# Shaping a nanobody against the thioesterase YigI

The target is the bacterial medium/long-chain acyl-CoA thioesterase YigI: MSHFLEKGREVLNSQPFSCLLGTELTGLSEGTAELSLPIREELKQSYGFVHGGVVSYLADNCLTFAAATVLGHCVTSEYKINYLMPSVGEKLVAKSTVLSFALRQAVCECKVYAIKNGEHSLVAAAQGTIVKVETDSVMKN

The starting nanobody, numbered sequentially along its chain: QLQLVESGGGLVQAGGSMRLSCAASRNVINLAVGWHRQAPGKQRELVAKIDFFVINYADSVKGRFTISRDNTKNTVYLQMNSLKVEDTAVYYCAAYEIAARKTYWGQGTQVTVSS

Predicted structure:
Amino acid sequence: MSHFLEKGREVLNSQPFSCLLGTELTGLSEGTAELSLPIREELKQSYGFVHGGVVSYLADNCLTFAAATVLGHCVTSEYKINYLMPSVGEKLVAKSTVLSFALRQAVCECKVYAIKNGEHSLVAAAQGTIVKVETDSVMKN
Amino acid sequence: QLQLVESGGGLVQAGGSMRLSCAASRNVINLAVGWHRQAPGKQRELVAKIDFFVINYADSVKGRFTISRDNTKNTVYLQMNSLKVEDTAVYYCAAYEIAARKTYWGQGTQVTVSS
């Protein structure tokens, strides 16, 4: 298990909302992250597929985990998500990559897949800007 | 709200080693944590920090000092090797809580390096 992954799991487990949903960190390396979320009835919207808000949460969190490996403490400034297919199956897997970063920000992308009977279907794609939380000036107090 | 207590300081000969500990009153996994020092007549300076997965050191201590933390013990460490007389200072543990926009400081621990 990589050094990133062990510490990343501690961070994920400290997020009450992620614990509520049942999200797992399955990959974390410099500039990349992977989250997995088992699909449960409680996550579904009225048509029976996973609620778009849950898909969006998974993409957002995955973008931020990837960015944190190069920025440290950071928050999402903005992102856009396109919902491509209904999210149905046994679980969702989000895979994110830092596309470019500078001192104070990173641009990341994330692809979300639904896994059904071993088959991966791309159900959403996102790109966003993640910004570093300013800690240097506060730490100098 | 958050208390930080340093320990492990004292007198050490140049070339020696010392480990400082900072006990936090609660979990600090989501805080930026670090060590600062202040030598007599000097301004307080950052020595090392952990910012989630990113670790930074002052140029003057790179290769000699190592910051780490044990989240199960709510403790931050500073391992100081190859100590020099110019490392003599009061060492402070610090933590920054993002939601509160607040820095917490310990009381400091004296490190004195004799030649």

All structures and binding changes here are computed predictions, not laboratory measurements.

## The binder's loops around target H73

How does D51→S, in CDR2, alter the way the binder recognises the target?

Result: Predicted recognition is about the same. Aspartate rests against target G72 and H73, hydrogen-bonds to H73 and T135, and forms a salt bridge with K132. Serine keeps only the bond to the H73 backbone but adds one to target E134, which may compensate. The starting design remains the parent, the best so far and the basis for the next replacement.

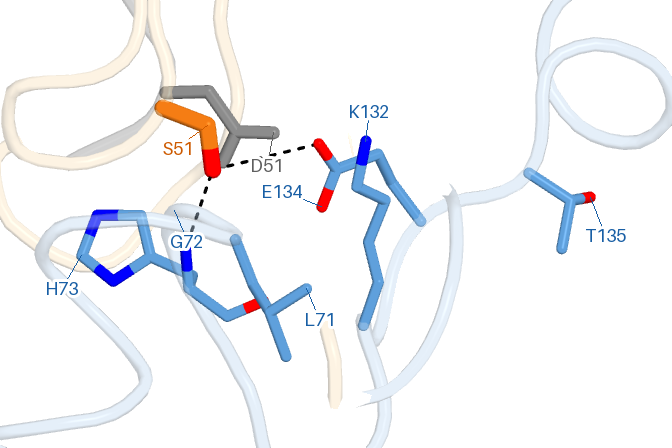
D51→S near target H73, K132 and E134, with the old side chain gray, the new one orange and target residues blue. Throughout, dashed lines are the polar contacts of just the one model drawn; the description keeps to bonds found in a majority of the models.

Is binding increased, decreased or unchanged by A99→S, in CDR3?

Result: Essentially unchanged in the prediction. Neither side chain makes lasting contact with YigI, and the parent stays.

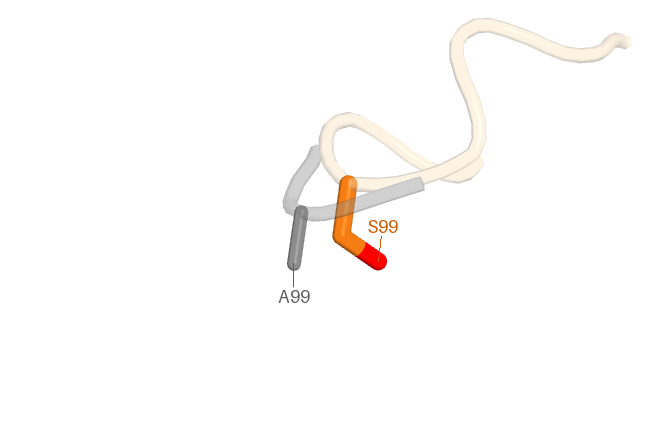
A99→S, with no target residue close enough to draw.

Does L31→F, in CDR1, disrupt association with the target?

Result: No, predicted association is promoted. Leucine and phenylalanine both merely graze target H73, so the contacts do not explain the gain. This design becomes the parent.

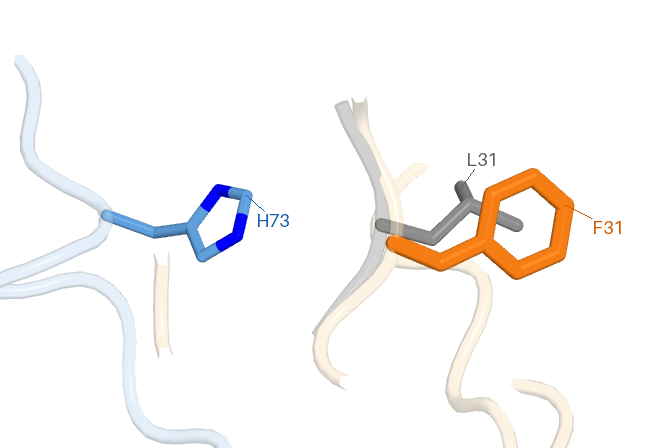
L31→F beside target H73.

Does the neighbouring A32→I variant hold the target more tightly?

Result: Seemingly yes, as modelled. Alanine touches target T135, while the larger isoleucine also reaches H73, perhaps filling spare room. Binder H36 and K49 gain hydrogen bonds to the backbone of target V138 and M139, respectively, although binder D51 loses one to H73. The replacement is carried forward.

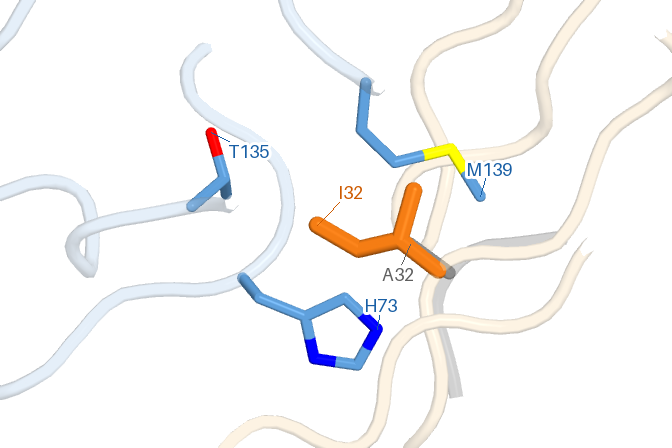
A32→I among target H73, T135 and M139.

## CDR3, CDR2 and the target's C-terminal stretch

How does binding shift, if at all, with A95→Y in CDR3?

Result: Predicted binding hardly shifts. Alanine only brushes target M139, and tyrosine finds no steady partner despite its size. The parent keeps alanine.

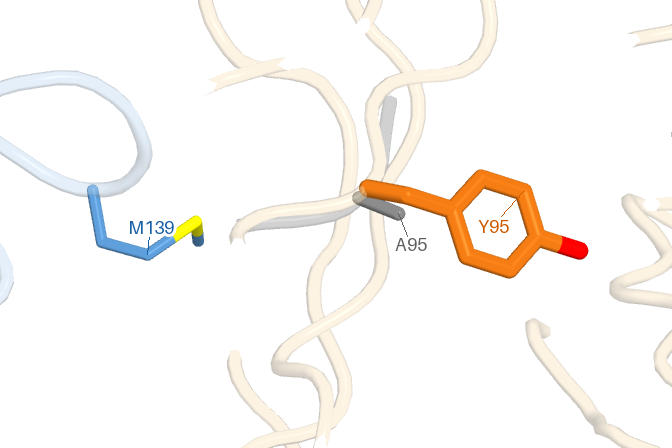
A95→Y near target M139.

How does D51→T alter recognition?

Result: Predicted recognition worsens sharply. Threonine leans on target H73 but loses the bond to its backbone, the G72 contact and the K132 salt bridge. Serine managed without that bridge in an earlier parent, so lost charge is unlikely to be the whole explanation. Threonine's extra methyl may prevent the backbone bond that aspartate and serine share. D51 stays.

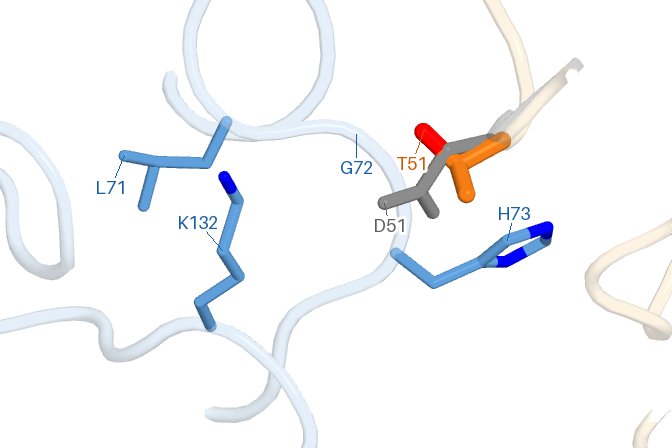
D51→T beside target G72, H73 and K132.

Does T103→R, in CDR3, increase binding, decrease it or leave it unchanged?

Result: Computed binding is decreased. Both residues lie against target V138, but only threonine hydrogen-bonds to D136. Arginine forms no salt bridge with that aspartate, and binder K49 loses its bond to target M139. A short hydroxyl side chain seems better placed here, and threonine is retained.

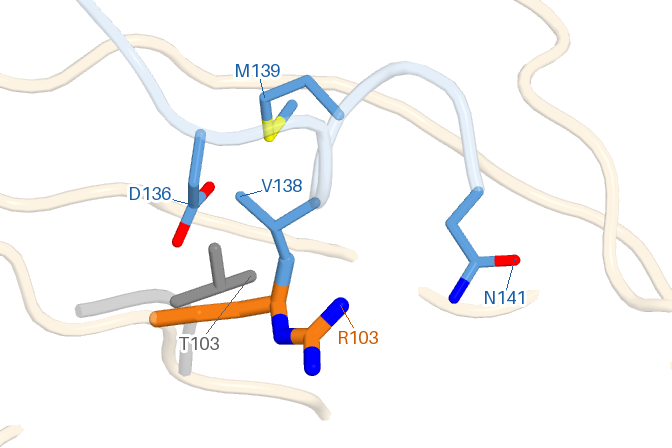
T103→R near target D136 and V138.

## CDR2 against the target's helices

Does V54→A disrupt association?

Result: Yes, modelled association is disrupted. Valine sits against target V70 and G72, whereas alanine makes no stable contact, probably because it is too short. Binder D51 also loses touch with G72. The parent stands.

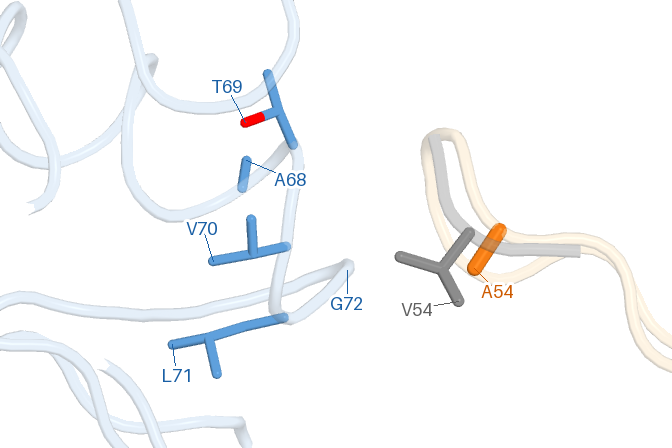
V54→A beside target V70 and G72.

Does the F53→Y variant grip the target more tightly?

Result: Seemingly not; its predicted grip loosens. Phenylalanine nestles among target F4, K7, G8, L28, A68 and T69. Tyrosine adds hydrogen bonds to the backbone of F4 and G8 but gives up packing against G8 and A68. Those bonds may not repay the cost of taking a hydroxyl out of water and into a largely nonpolar pocket. Phenylalanine stays.

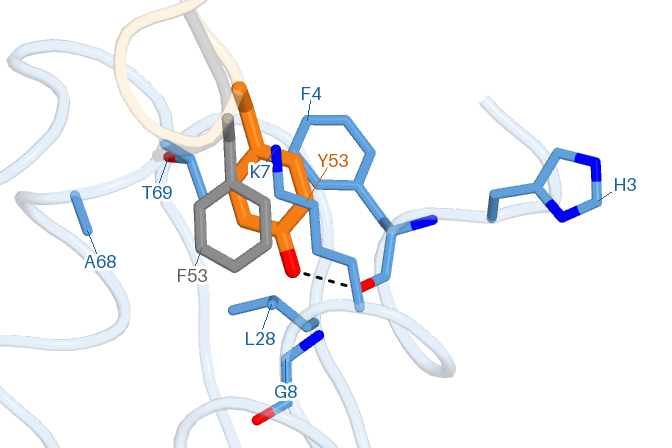
F53→Y among target F4, K7, G8, L28, A68 and T69.

Which way, if any, does binding shift with V54→I?

Result: It shifts upward in the prediction. Isoleucine keeps valine's contact with target V70 but drops G72, while binder I32 and F53 lose contact with target H73 and G8, respectively. These changes do not explain the gain, though the order of alanine, valine and isoleucine suggests that hydrophobic bulk helps. This design is the new parent.

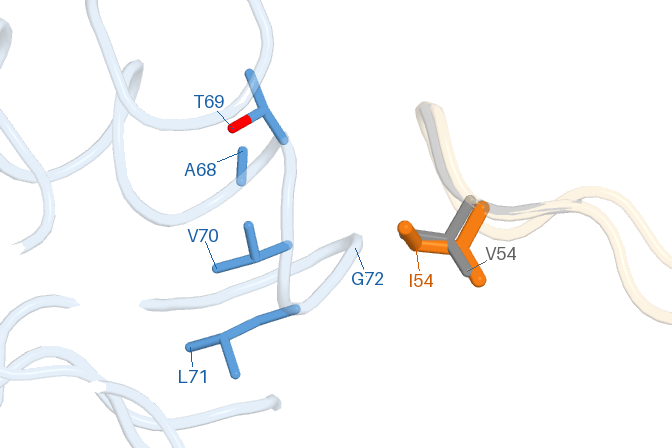
V54→I alongside target T69, V70, L71 and G72.

What does F52→A do to recognition?

Result: Predicted recognition improves. Alanine gives up the ring's contacts with target V11 and A68 while staying against G72 and H73. Binder residues 52 and 31 both gain backbone hydrogen bonds to H73, and binder F53 picks up target G8 and V11. The loops may be settling into a better fit, and A52 joins the parent.

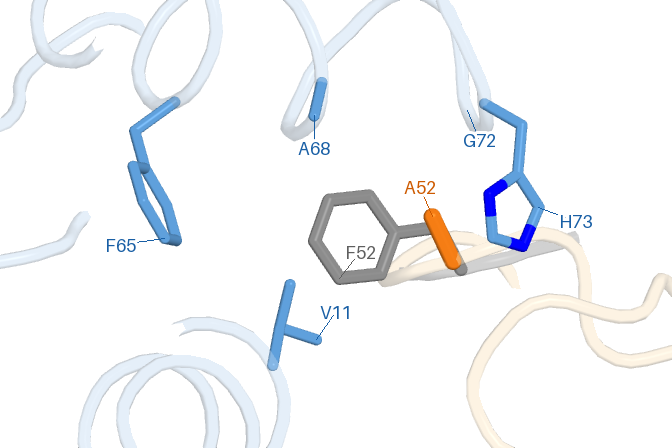
F52→A near target V11, A68, G72 and H73.

## Beside the target's tail

Is binding increased, decreased or unchanged with G34→D, in CDR1?

Result: Decreased, by prediction. Glycine just skims target M139, and aspartate finds no steady partner. Binder I32 loses its M139 contact, and binder H36 and K49 lose their bonds to the tail's backbone. The added side chain may displace the tail, and the parent keeps glycine.

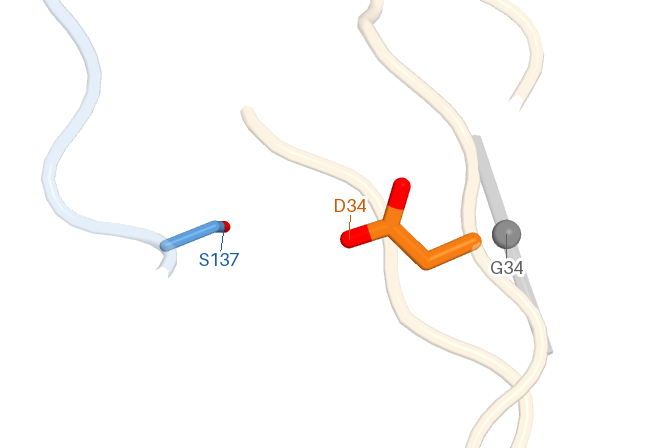
G34→D near target S137.

Does N56→S, in CDR2, disrupt association?

Result: No, predicted association is largely unaffected. Either residue scarcely reaches target N141, and a new contact between binder L46 and target M139 brings no clear benefit. The replacement is not kept.

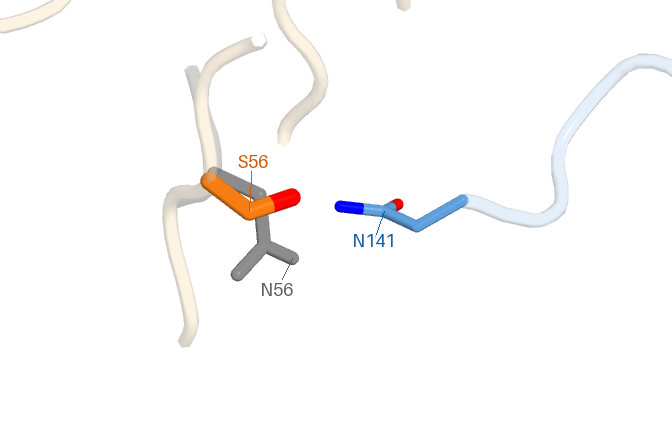
N56→S beside target N141.

## Across the three CDRs

Does the A52→H variant hold on more tightly?

Result: Seemingly not; its modelled grip stays similar. Histidine keeps alanine's contacts and reaches target V11 and A68, while binder N30 and F31 each lose a hydrogen bond. Small size is apparently not essential. What alanine and histidine share, and phenylalanine lacks, is a backbone bond to target H73. Alanine remains in the parent.

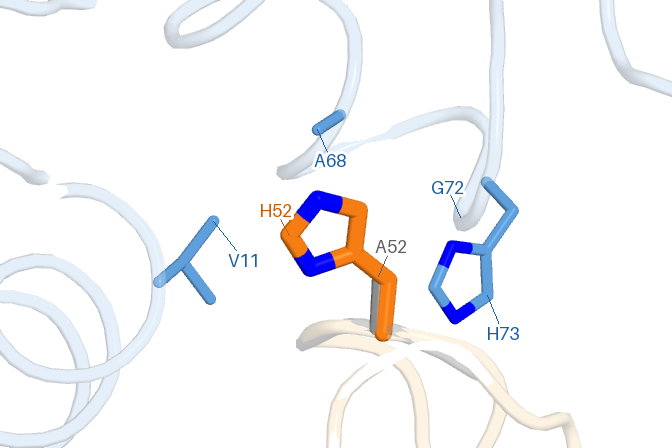
A52→H among target V11, A68, G72 and H73.

How does binding shift, if at all, with Y96→P in CDR3?

Result: Predicted binding shifts steeply downward. Tyrosine lies across target E134, T135, D136 and M139 and hydrogen-bonds to the E134 backbone. The proline variant cannot be placed reliably on YigI, so its contacts are unknown. Proline removes the aromatic ring and may also distort the binder's backbone. Y96 stays.

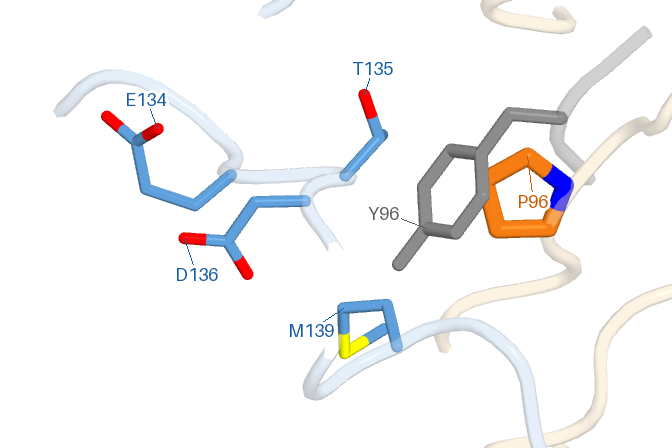
Y96→P with target E134, T135, D136 and M139.

How does I29→Q, in CDR1, alter recognition?

Result: Computed recognition worsens. Isoleucine makes a hydrophobic contact with target V11. Glutamine trades it for contact with S14 and a bond to the E10 backbone, while binder F31 loses its bond to target H73. The nonpolar pairing appears to be worth more, and isoleucine is retained.

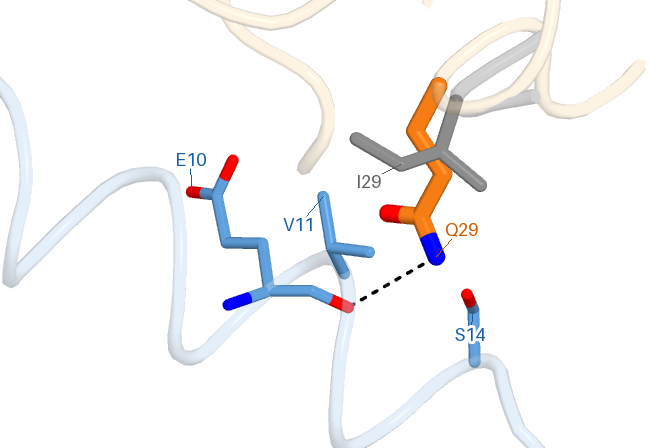
I29→Q beside target E10, V11 and S14.

Does D51→Y increase binding, decrease it or leave it unchanged?

Result: Predicted binding is greatly decreased. No trustworthy arrangement of the complex emerges. A bulky ring plausibly cannot fit where aspartate reaches target K132 and the H73 backbone. The parent is unchanged.

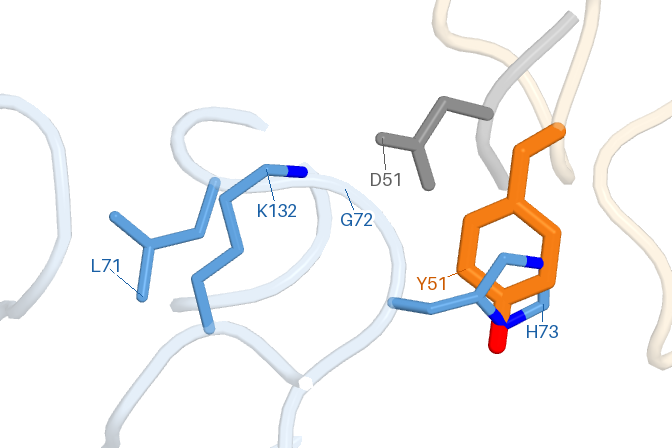
D51→Y laid onto the parent's pose, near target G72, H73 and K132.

Does G34→R disrupt association?

Result: Yes, predicted association is disrupted. Where glycine only brushes target M139, arginine hydrogen-bonds to the V138 backbone, but binder H36 and K49 again lose their bonds to the tail. Opposite charges cause the same loss, which points to crowding as the likely cause. Glycine stays.

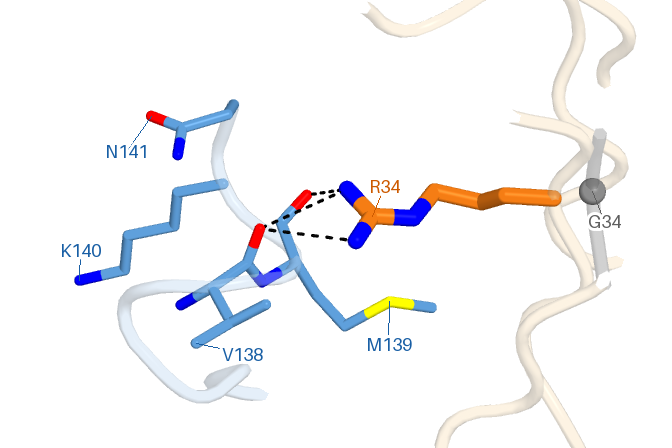
G34→R near target V138 and M139.

## The whole interface

The best design carries L31→F + A32→I + F52→A + V54→I. It has a confidently modelled interface and is predicted to bind far better than the start.

Its sequence is: QLQLVESGGGLVQAGGSMRLSCAASRNVINFIVGWHRQAPGKQRELVAKIDAFIINYADSVKGRFTISRDNTKNTVYLQMNSLKVEDTAVYYCAAYEIAARKTYWGQGTQVTVSS

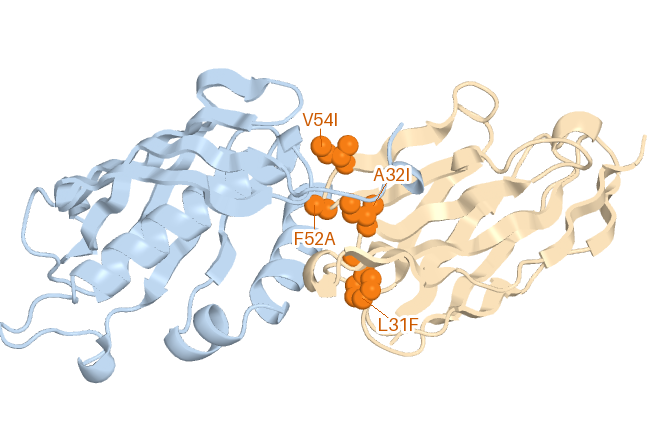
The final complex, with the target pale blue, the binder pale orange and side chains that differ from the start as orange spheres.

Against YigI's helices, the predictions favor hydrophobic binder residues: F53 in the pocket lined by target F4, V11, L28 and A68, I54 along target T69 to G72, and I29 on target V11. Adding polarity at 29 or 53, or trimming 54 to alanine, lowers expected binding.

Around target H73, they favor hydrogen bonds involving the backbone. Binder position 51 suits aspartate, with serine tolerated in the starting design, while threonine and tyrosine are to be avoided. Position 52 suits alanine or histidine over phenylalanine. In CDR1, phenylalanine at 31 and isoleucine at 32 are preferred.

Along the C-terminal stretch, they favor the binder's aromatic Y96 and short, polar T103, with H36 and K49 free to bond to the target's backbone. That means avoiding proline at 96, arginine at 103 and charged side chains in place of the glycine at 34.